The target is RNA pyrophosphohydrolase, an enzyme that removes phosphates from the 5′ end of RNA. Its site centres on a helix bearing I56, M59, R60 and L63, flanked by loops around P50, N69 and S122, with I73, W80 and K102 nearby.

Target sequence: MRNSSNKYLDLPYRPGVGMMILNADNQIFVGKRIDTKISSWQMPQGGIVPGETPSIAAMREMLEEIGSNKGYIIAESKCWYSYDVPSFLIPKLWNGNFRGQKQRWFLIRFTGNNKDINIHTSNPEFDQWRWTSLDELLSIIIPFKRKLYQAVVKEFESLIQ

Starting design, a helical minibinder of 94 residues: MEEEEEEGLSDEEIERMEREGEEFLEKIRNKSNSEAYIELIKVLRKAMIRYRNDPEVRKEFAKELKIALEVAKKMGDKAMEEYVRSLLRELRRR

In silico complex, binder last:
């Protein structure tokens, strides 16, 4: 038992990015994942491809996950934020190669309108999307990401005007 | 918060990457989705050439090219489609 719970401690974190995308009313974009039986909302995120800076990866993921280039980066997080994936999920994600993710986070002003959002892309991540309030965000996400989302919100909240 | 060290990069490599990131963001500002995808592909191609002997980099580039190809088809952008197809052929010539 001891070795099974410890065998993942040597795995690296997967480098990635996350995006807090704000509409004109300062509501936050969230999508509902299609790849699990447990319904969970999340802000857009994805891995960094070799050769990308975090900011390039963020804009690529925005294009790929919400189908729009209509936004600009307000801020990049000063640190990497990490979360562990529950150990029973590790073999099911990223070929079992990562214990969780480390992410740079980006605050993005969306400059389009709702018609510019298209989640039905070639490799869709979400089957639903909506704008949510800051107050509601932490209550709708899966628990193991909650601490990370709290830290990201705390860093960016003074920049949301 | 955990700061992650940058793996083995020189100060000059770090500055180059930061400059390239800023240039990319400037190039895609107020551009169409097609134009932004083209700029993205140019960035990823540089990485693929630099790391051409790394099978994981080639695999990730191939994955991104296939996504871009489907985007080009859905947009009806035949110039983007042909550009992406040419890169996929180039990638397979190993």
């Amino acid at each position: 038992m001891r070795n099974s719970s410890n065998k993942y401690l040597d795995l690296p974190y997967r480098p990635g990015v996350g995006m807090m995308i704000l509409n004109a009313d300062n509501q936050i974009f969230v999508g509902k994942r299609i790849d699990t039986k447990i319904s969970s909302w999340q802000m857009p995120q994805g891995g960094i491809v070799p050769g990308e800076t975090p900011s390039i990866a963020a804009m690529r993921e925005m294009l790929e996950e919400i189908g729009s280039n209509k936004g600009y980066i307000i801020a990049e997080s000063k640190c990497w934020y990490s979360y562990d994936v529950p150990s029973f999920l590790i073999p099911k994600l990223w070929n079992g190669n990562f214990r969780g993710q480390k992410q740079r986070w980006f605050l993005i002003r969306f400059t389009g309108n709702n018609k510019d959002i298209n989640i039905h892309t070639s490799n869709p991540e979400f089957d639903q999307w909506r704008w949510t309030s800051l107050d509601e965000l932490l209550s709708i996400i899966i628990p193991f990401k909650r601490k990370l989302y709290q830290a990201v919100v705390k860093e960016f909240e003074s920049l949301i005007q | 918060m955990e700061e992650e060290e940058e793996e083995g990069l020189s100060d000059e490599e770090i500055e180059r990457m930061e400059r390239e990131g800023e240039e990319f963001l400037e190039k895609i500002r107020n551009k169409s989705n097609s134009e932004a995808y083209i700029e993205l592909i140019k960035v990823l191609r540089k990485a693929m050439i630099r790391y051409r002997n790394d099978p994981e980099v080639r695999k990730e580039f191939a994955k991104e090219l296939k996504i871009a190809l489907e985007v080009a088809k859905k947009m009806g952008d035949k110039a983007m489609e042909e550009y992406v197809r040419s890169l996929l052929r180039e990638l397979r010539r190993r």

Every structure here is computed, and every verdict on binding is a prediction from those models rather than a measurement. Substitutions are always in the binder, and each trial is made from, and compared with, the best design so far.

Trial 1. Is predicted binding increased, decreased or unchanged by E6F, L40I and K42R?

Result: Decreased, by a large margin. F6, in the first helix, finds target P15 and W80, which the glutamate did not hold. I40 rests against target R60 as the leucine did, and position 42 stays out of contact. However, the binder shifts, and its I28 leaves target M59. Branching close to the backbone at position 40 may disturb the third helix, but the three changes cannot be separated.

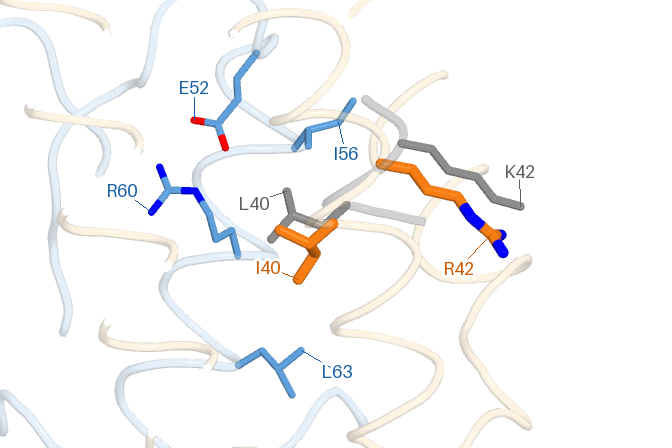
L40I and K42R near target E52, I56, R60 and L63, with old side chains gray, new ones orange and target residues blue. These views use one predicted model apiece and draw its polar contacts as dashes; the text goes by what most predictions agree on, which may be fewer bonds.

Trial 2. Do M1D, N33D and V84L give the target a stronger predicted partner?

Result: No, a far weaker one, with no reliable placement on the target. M1 lay against target C79 and Y81, while N33 touched target L63 and hydrogen-bonded to the backbone of G67 and N69. Aspartate cannot donate hydrogen bonds as asparagine does, which may matter beside that loop. V84 had no lasting contact.

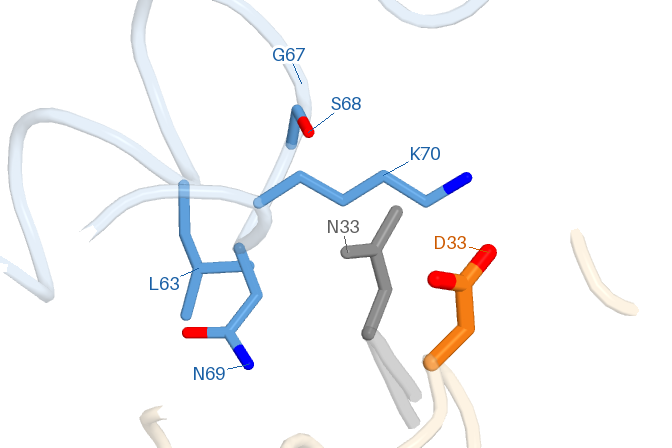
N33D overlaid on the earlier pose, beside target L63, G67, S68 and N69.

Trial 3. Would A36V, I41L and I67Y hurt the binder's modelled grip?

Result: No, they improve it, and this becomes the best design so far. In the third helix, V36 keeps alanine's contact with target N69 and also reaches L63. In the fourth, Y67 keeps target E64 and adds N123. L41, like the isoleucine, has no stable contact. Binder Y51 and F61 settle against target P50 and V49, although a salt bridge to target K102 and a backbone bond to N69 disappear. Larger side chains plausibly fill the interface better, but the credit belongs to the set.

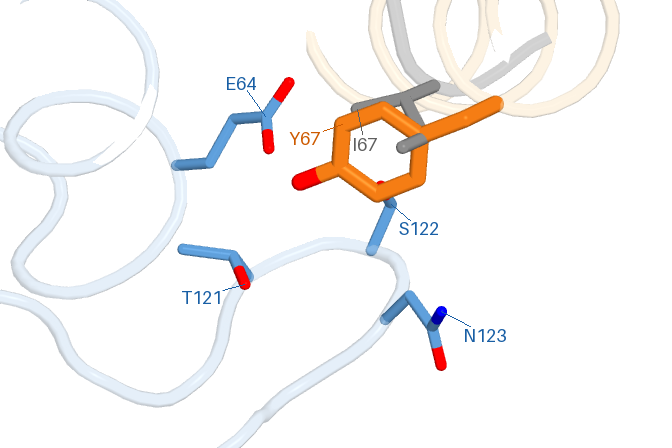
I67Y beside target E64, T121, S122 and N123.

Trial 4. How would you classify the predicted effect of S32Q, Y67P and V71T on binding?

Result: Sharply decreased, and the model cannot place the binder with confidence. S32 made a backbone hydrogen bond to target N69, and V71 only grazed target S122. Proline at 67 is the natural suspect, since it removes the ring that lay against target E64 and N123 and tends to break a helix.

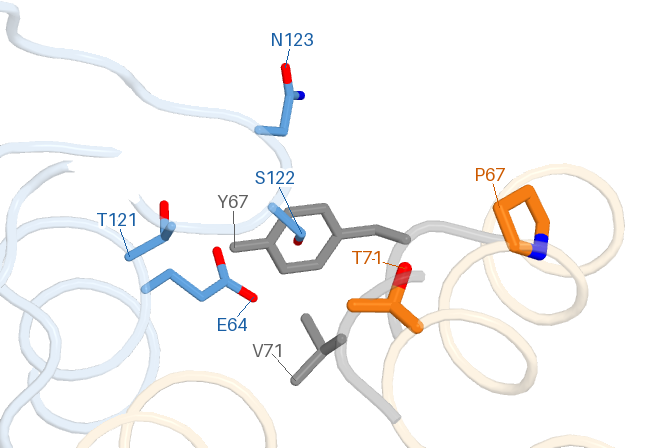
Y67P and V71T overlaid on the earlier pose, near target E64, T121, S122 and N123.

Trial 5. Is the target expected to find a stronger partner with M17R, N33K and V57A?

Result: No, about an equivalent one, so the trial 3 design stays. R17 trades methionine's contact with target T53 for a place near the similarly charged R104. K33 still touches target L63 and bonds to the G67 backbone, but loses the bond to N69. A57 keeps target P50. Binder E64 gains a salt bridge to target R60, so gains and losses may cancel.

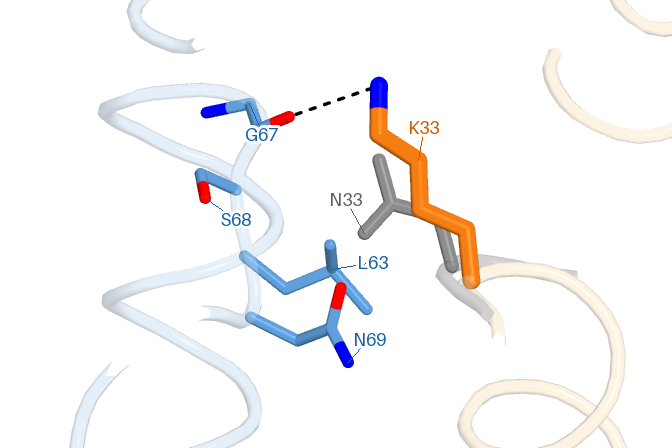
N33K beside target L63, G67, S68 and N69.

Trial 6. Would E20Y, L25F and I28F loosen the predicted grip?

Result: Yes, severely, and no dependable pose emerges. All three lie in the second helix, where E20 skimmed target I56, L25 met I73 and I28 met M59. Those last two hydrophobic contacts already suited aliphatic side chains, and three new rings may be too bulky for this face.

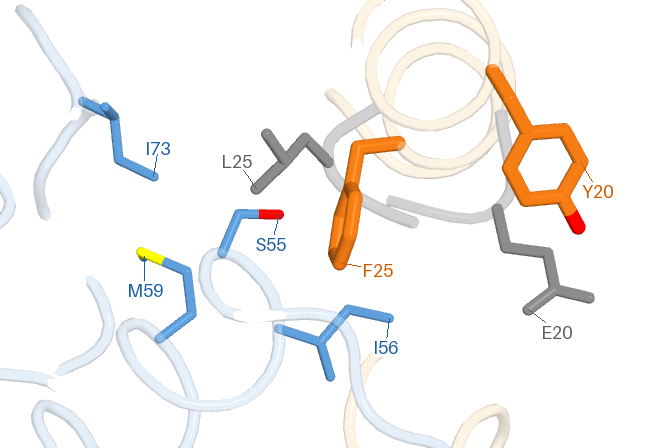
E20Y and L25F overlaid on the earlier pose, facing target S55, I56, M59 and I73.

Trial 7. With E7D, L25I and E70S, does modelled binding rise, fall or hold?

Result: It falls a long way. Position 7 has no stable contact either way. I25 touches target S55 and M59 as well as I73, and S70 hydrogen-bonds to target S122, which the glutamate only brushed. Binder M17 loses target T53, but the contacts do not explain so large a drop.

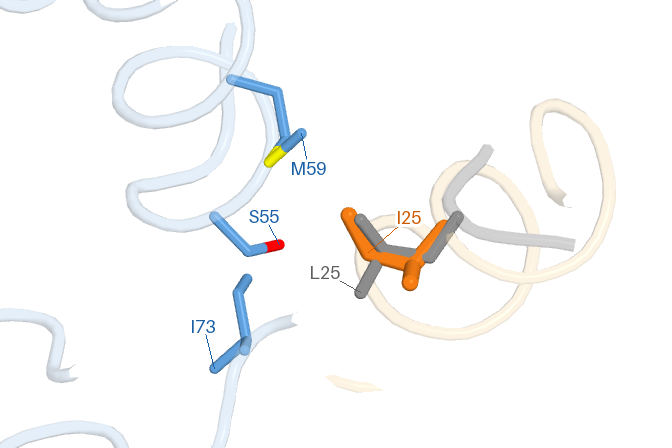
L25I beside target S55, M59 and I73.

Trial 8. Do I28L, A47Q and E64F make a stronger partner in the model?

Result: No, a much weaker one, without a trustworthy pose. I28 sat on target M59, and A47 just reached target P50 and G51, where glutamine may not fit. Binder E64 touched target V49 and lay near the target's own E64. Phenylalanine removes that like-charge pairing, but may be too large for the space.

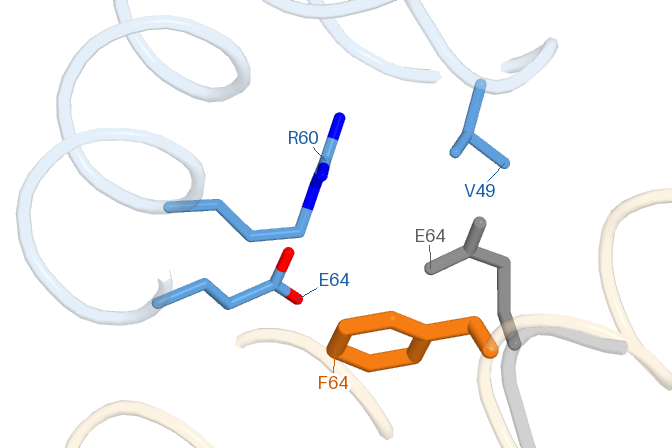
E64F overlaid on the earlier pose, near target V49, R60 and E64.

Trial 9. Are Y37D, R50N and K74D predicted to hurt the grip?

Result: Yes, greatly, leaving the binder's position uncertain. Y37 covered target L63, R50 lightly touched target G51, and K74 hydrogen-bonded to the backbone of target H120 and T121. Aspartate is a poor cover for leucine, and at 74 it brings negative charge toward an acidic part of the target. Either could contribute.

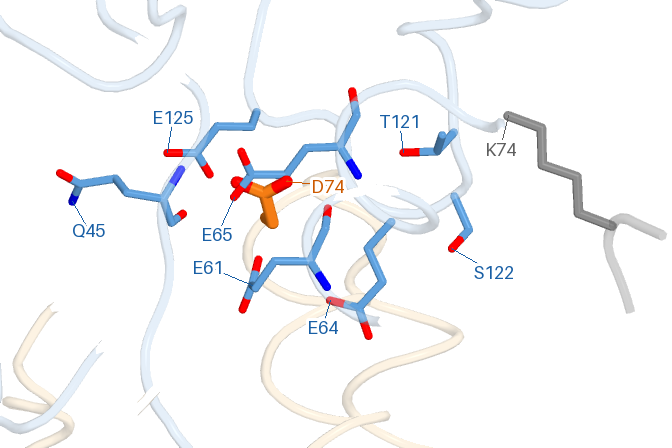
K74D overlaid on the earlier pose, near target E61, E64, E65, T121, S122 and E125.

Trial 10. Do L25K, L40I and V71T increase computed binding, decrease it or leave it unchanged?

Result: They decrease it heavily, and no convincing complex forms. Lysine puts a charge where L25 met hydrophobic target I73. L40 lay along target R60, and V71 was at the edge of S122. L40I and V71T have each now appeared in two poor variants, though never alone.

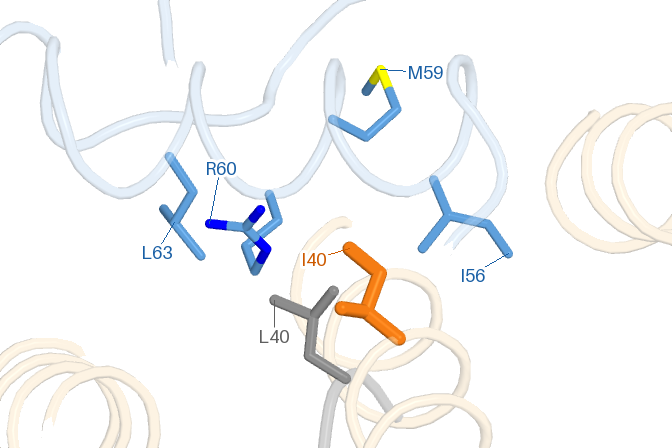
L40I beside target I56, M59, R60 and L63.

Trial 11. Would E5Y, M17R and Y67H offer a stronger predicted partner?

Result: No, a far weaker one. Y5 brushes target P15, W80 and K102, which the glutamate did not hold, and R17 only skims target T53, where methionine packed. H67 meets the same target E64 and N123 as tyrosine. Its smaller, more polar ring may cover them less well, but the contacts alone offer little explanation.

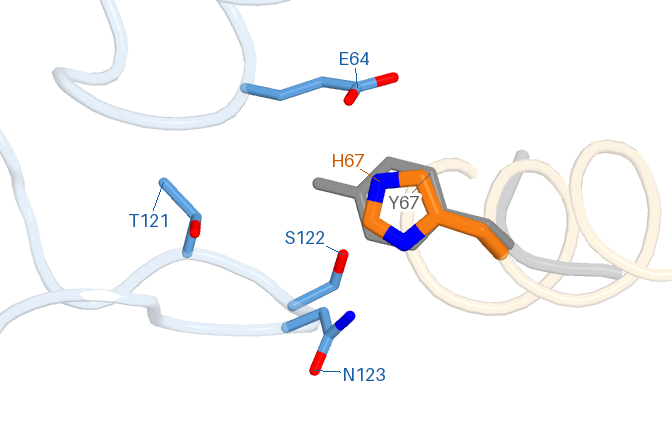
Y67H beside target E64, T121, S122 and N123.

Trial 12. Does the modelled grip suffer with E20N, E64V and K74M?

Result: Yes, it weakens greatly. N20 loses a faint contact with target I56, while V64 keeps target V49. M74 has no amino group to replace lysine's hydrogen bonds to the backbone of target H120 and T121. The binder shifts and its E60 leaves target P50, suggesting that the lysine helped hold the fourth helix in place.

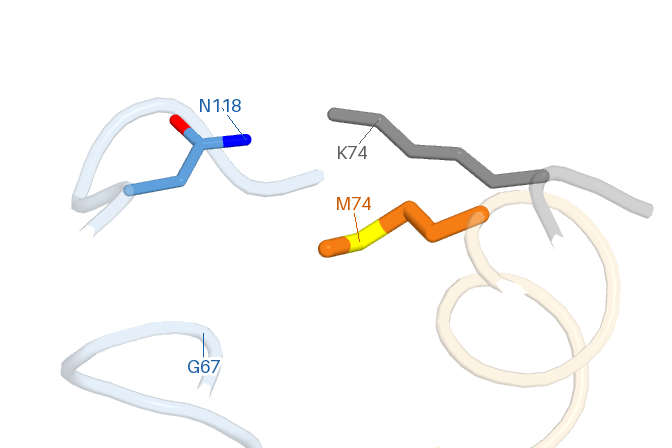
K74M near target G67 and N118, with the earlier binder overlaid on the new pose.

Trial 13. How does predicted binding respond to G21A, I28L and R50H?

Result: It decreases steeply, with no reliable pose. G21 lay just against target T53, S55 and I56, so even a methyl group might crowd the two helices. Leucine reshapes the side chain that met target M59, and this is its second poor variant. R50 had only slight contact with target G51.

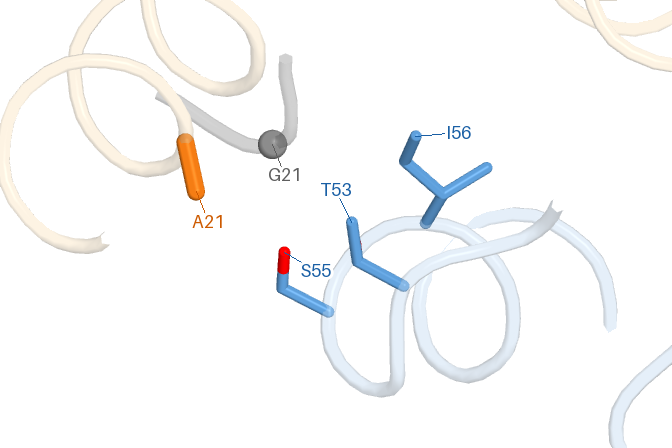
G21A overlaid on the earlier pose, facing target T53, S55 and I56.

Trial 14. Do E2L, E6F and N33K give the target a stronger modelled partner?

Result: Yes, a stronger one, and it becomes the best design so far. Two first-helix glutamates without stable contacts give way to L2, against target P15 and P50, and F6, against I48 and W80. K33 again keeps target L63 and G67 while losing the N69 bond, and binder M17 loosens from target T53. Covering the hydrophobic patch is the likely gain. E6F also appeared in trial 1, so its company evidently matters.

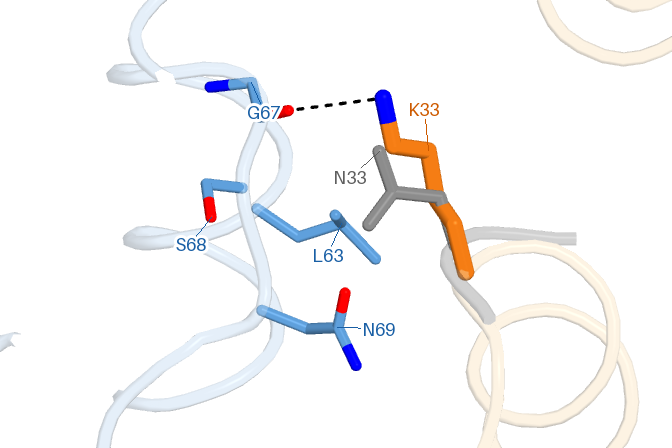
N33K next to target L63, G67, S68 and N69.

Trial 15. Would M17R, V57A and M80L hurt the predicted grip?

Result: Yes, they weaken it. Methionine at 17 skimmed target T53 and P54, and arginine skims only T53. A57 still meets target P50, and position 80 stays out of contact. Binder E64 gains a salt bridge to target R60 but nears the negatively charged E61, and binder E7 loses its bridge to target K102. No single cause stands out.

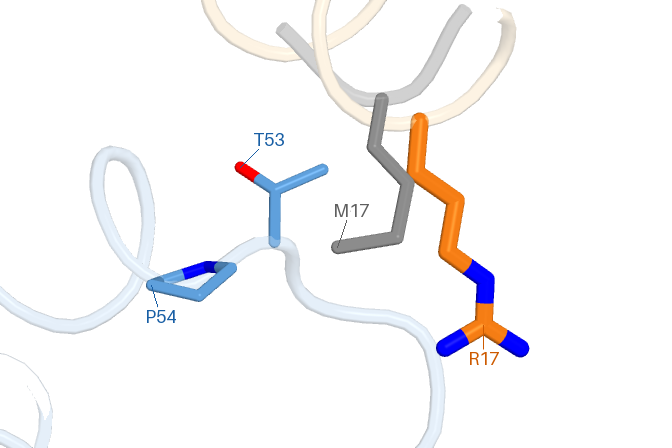
M17R beside target T53 and P54.

Trial 16. Is modelled binding increased, decreased or unchanged by E5Y, M17R and G21A?

Result: Decreased. Unlike the glutamate, Y5 rests on target I48 and hydrogen-bonds to the backbone of target E52. R17 again only grazes target T53, and A21 presses on T53 where glycine hardly reached it. The added contacts do not pay off, perhaps because position 21 has little room.

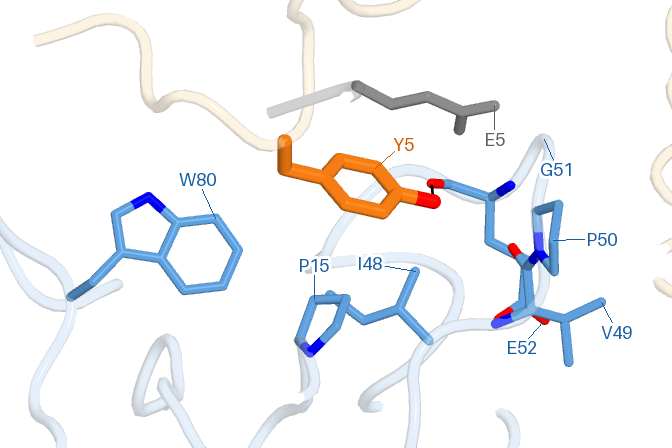
E5Y near target P15, I48, P50, E52 and W80.

Trial 17. Do E5Y, M17R and E70R yield a stronger predicted partner?

Result: No, roughly an equivalent one, and it is not kept. Y5 has no stable contact this time, R17 grazes target T53, and R70 brushes target N123 as well as the S122 that glutamate reached. Binder E7 loses its bridge to target K102. Since trial 16 shares two of these substitutions, the comparison casts suspicion on G21A, though E70R could be compensating.

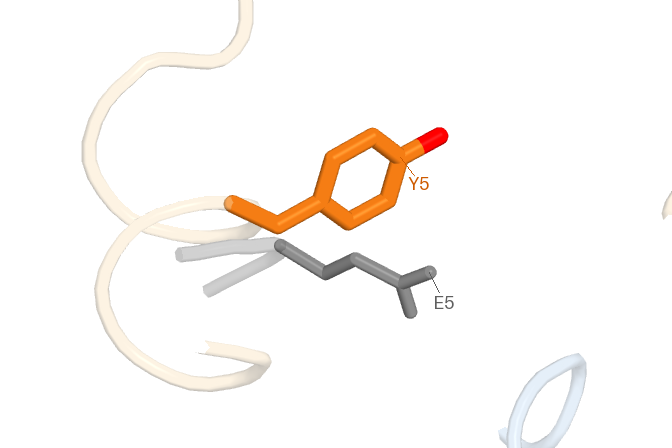
E5Y, with no target residue close enough to be drawn.

The best design overall comes from trial 14. It carries A36V, I41L and I67Y together with E2L, E6F and N33K, and is predicted to bind better than the start, with a confidently modelled interface.

Final design: MLEEEFEGLSDEEIERMEREGEEFLEKIRNKSKSEVYIELLKVLRKAMIRYRNDPEVRKEFAKELKYALEVAKKMGDKAMEEYVRSLLRELRRR

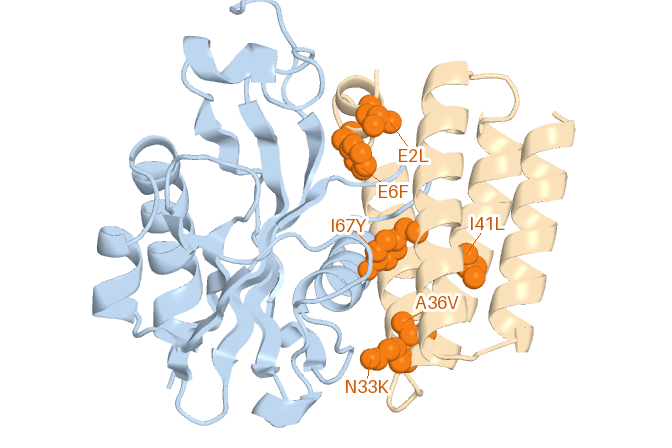
The final complex, with the target pale blue, the binder pale orange and side chains that differ from the start as orange spheres.

What, then, does this target want? The predictions favor hydrophobic cover for its central helix: binder F24 and V43 on target I56, L25 and I28 on M59, V36 and Y37 on L63, and L40 along R60. They favor leucine at binder position 2 and phenylalanine at 6 for the patch formed by target P15, I48, P50 and W80, with binder Y51, V57 and F61 gathered around target V49 and P50.

At the polar edges, they favor a hydrogen-bond donor at binder 33 for the target's G67 backbone, and tyrosine at 67 against target E64 and N123. Lysine at 74 also seems worth keeping, although it is not among the final model's steady contacts.

The predictions disfavor variants with aspartate at binder 33, 37 or 74, proline or histidine at 67, alanine at 21, or replacements for L25, I28, L40 and E64. Because substitutions always came in threes, these warnings apply to combinations, and extra contacts alone do not guarantee better predicted binding.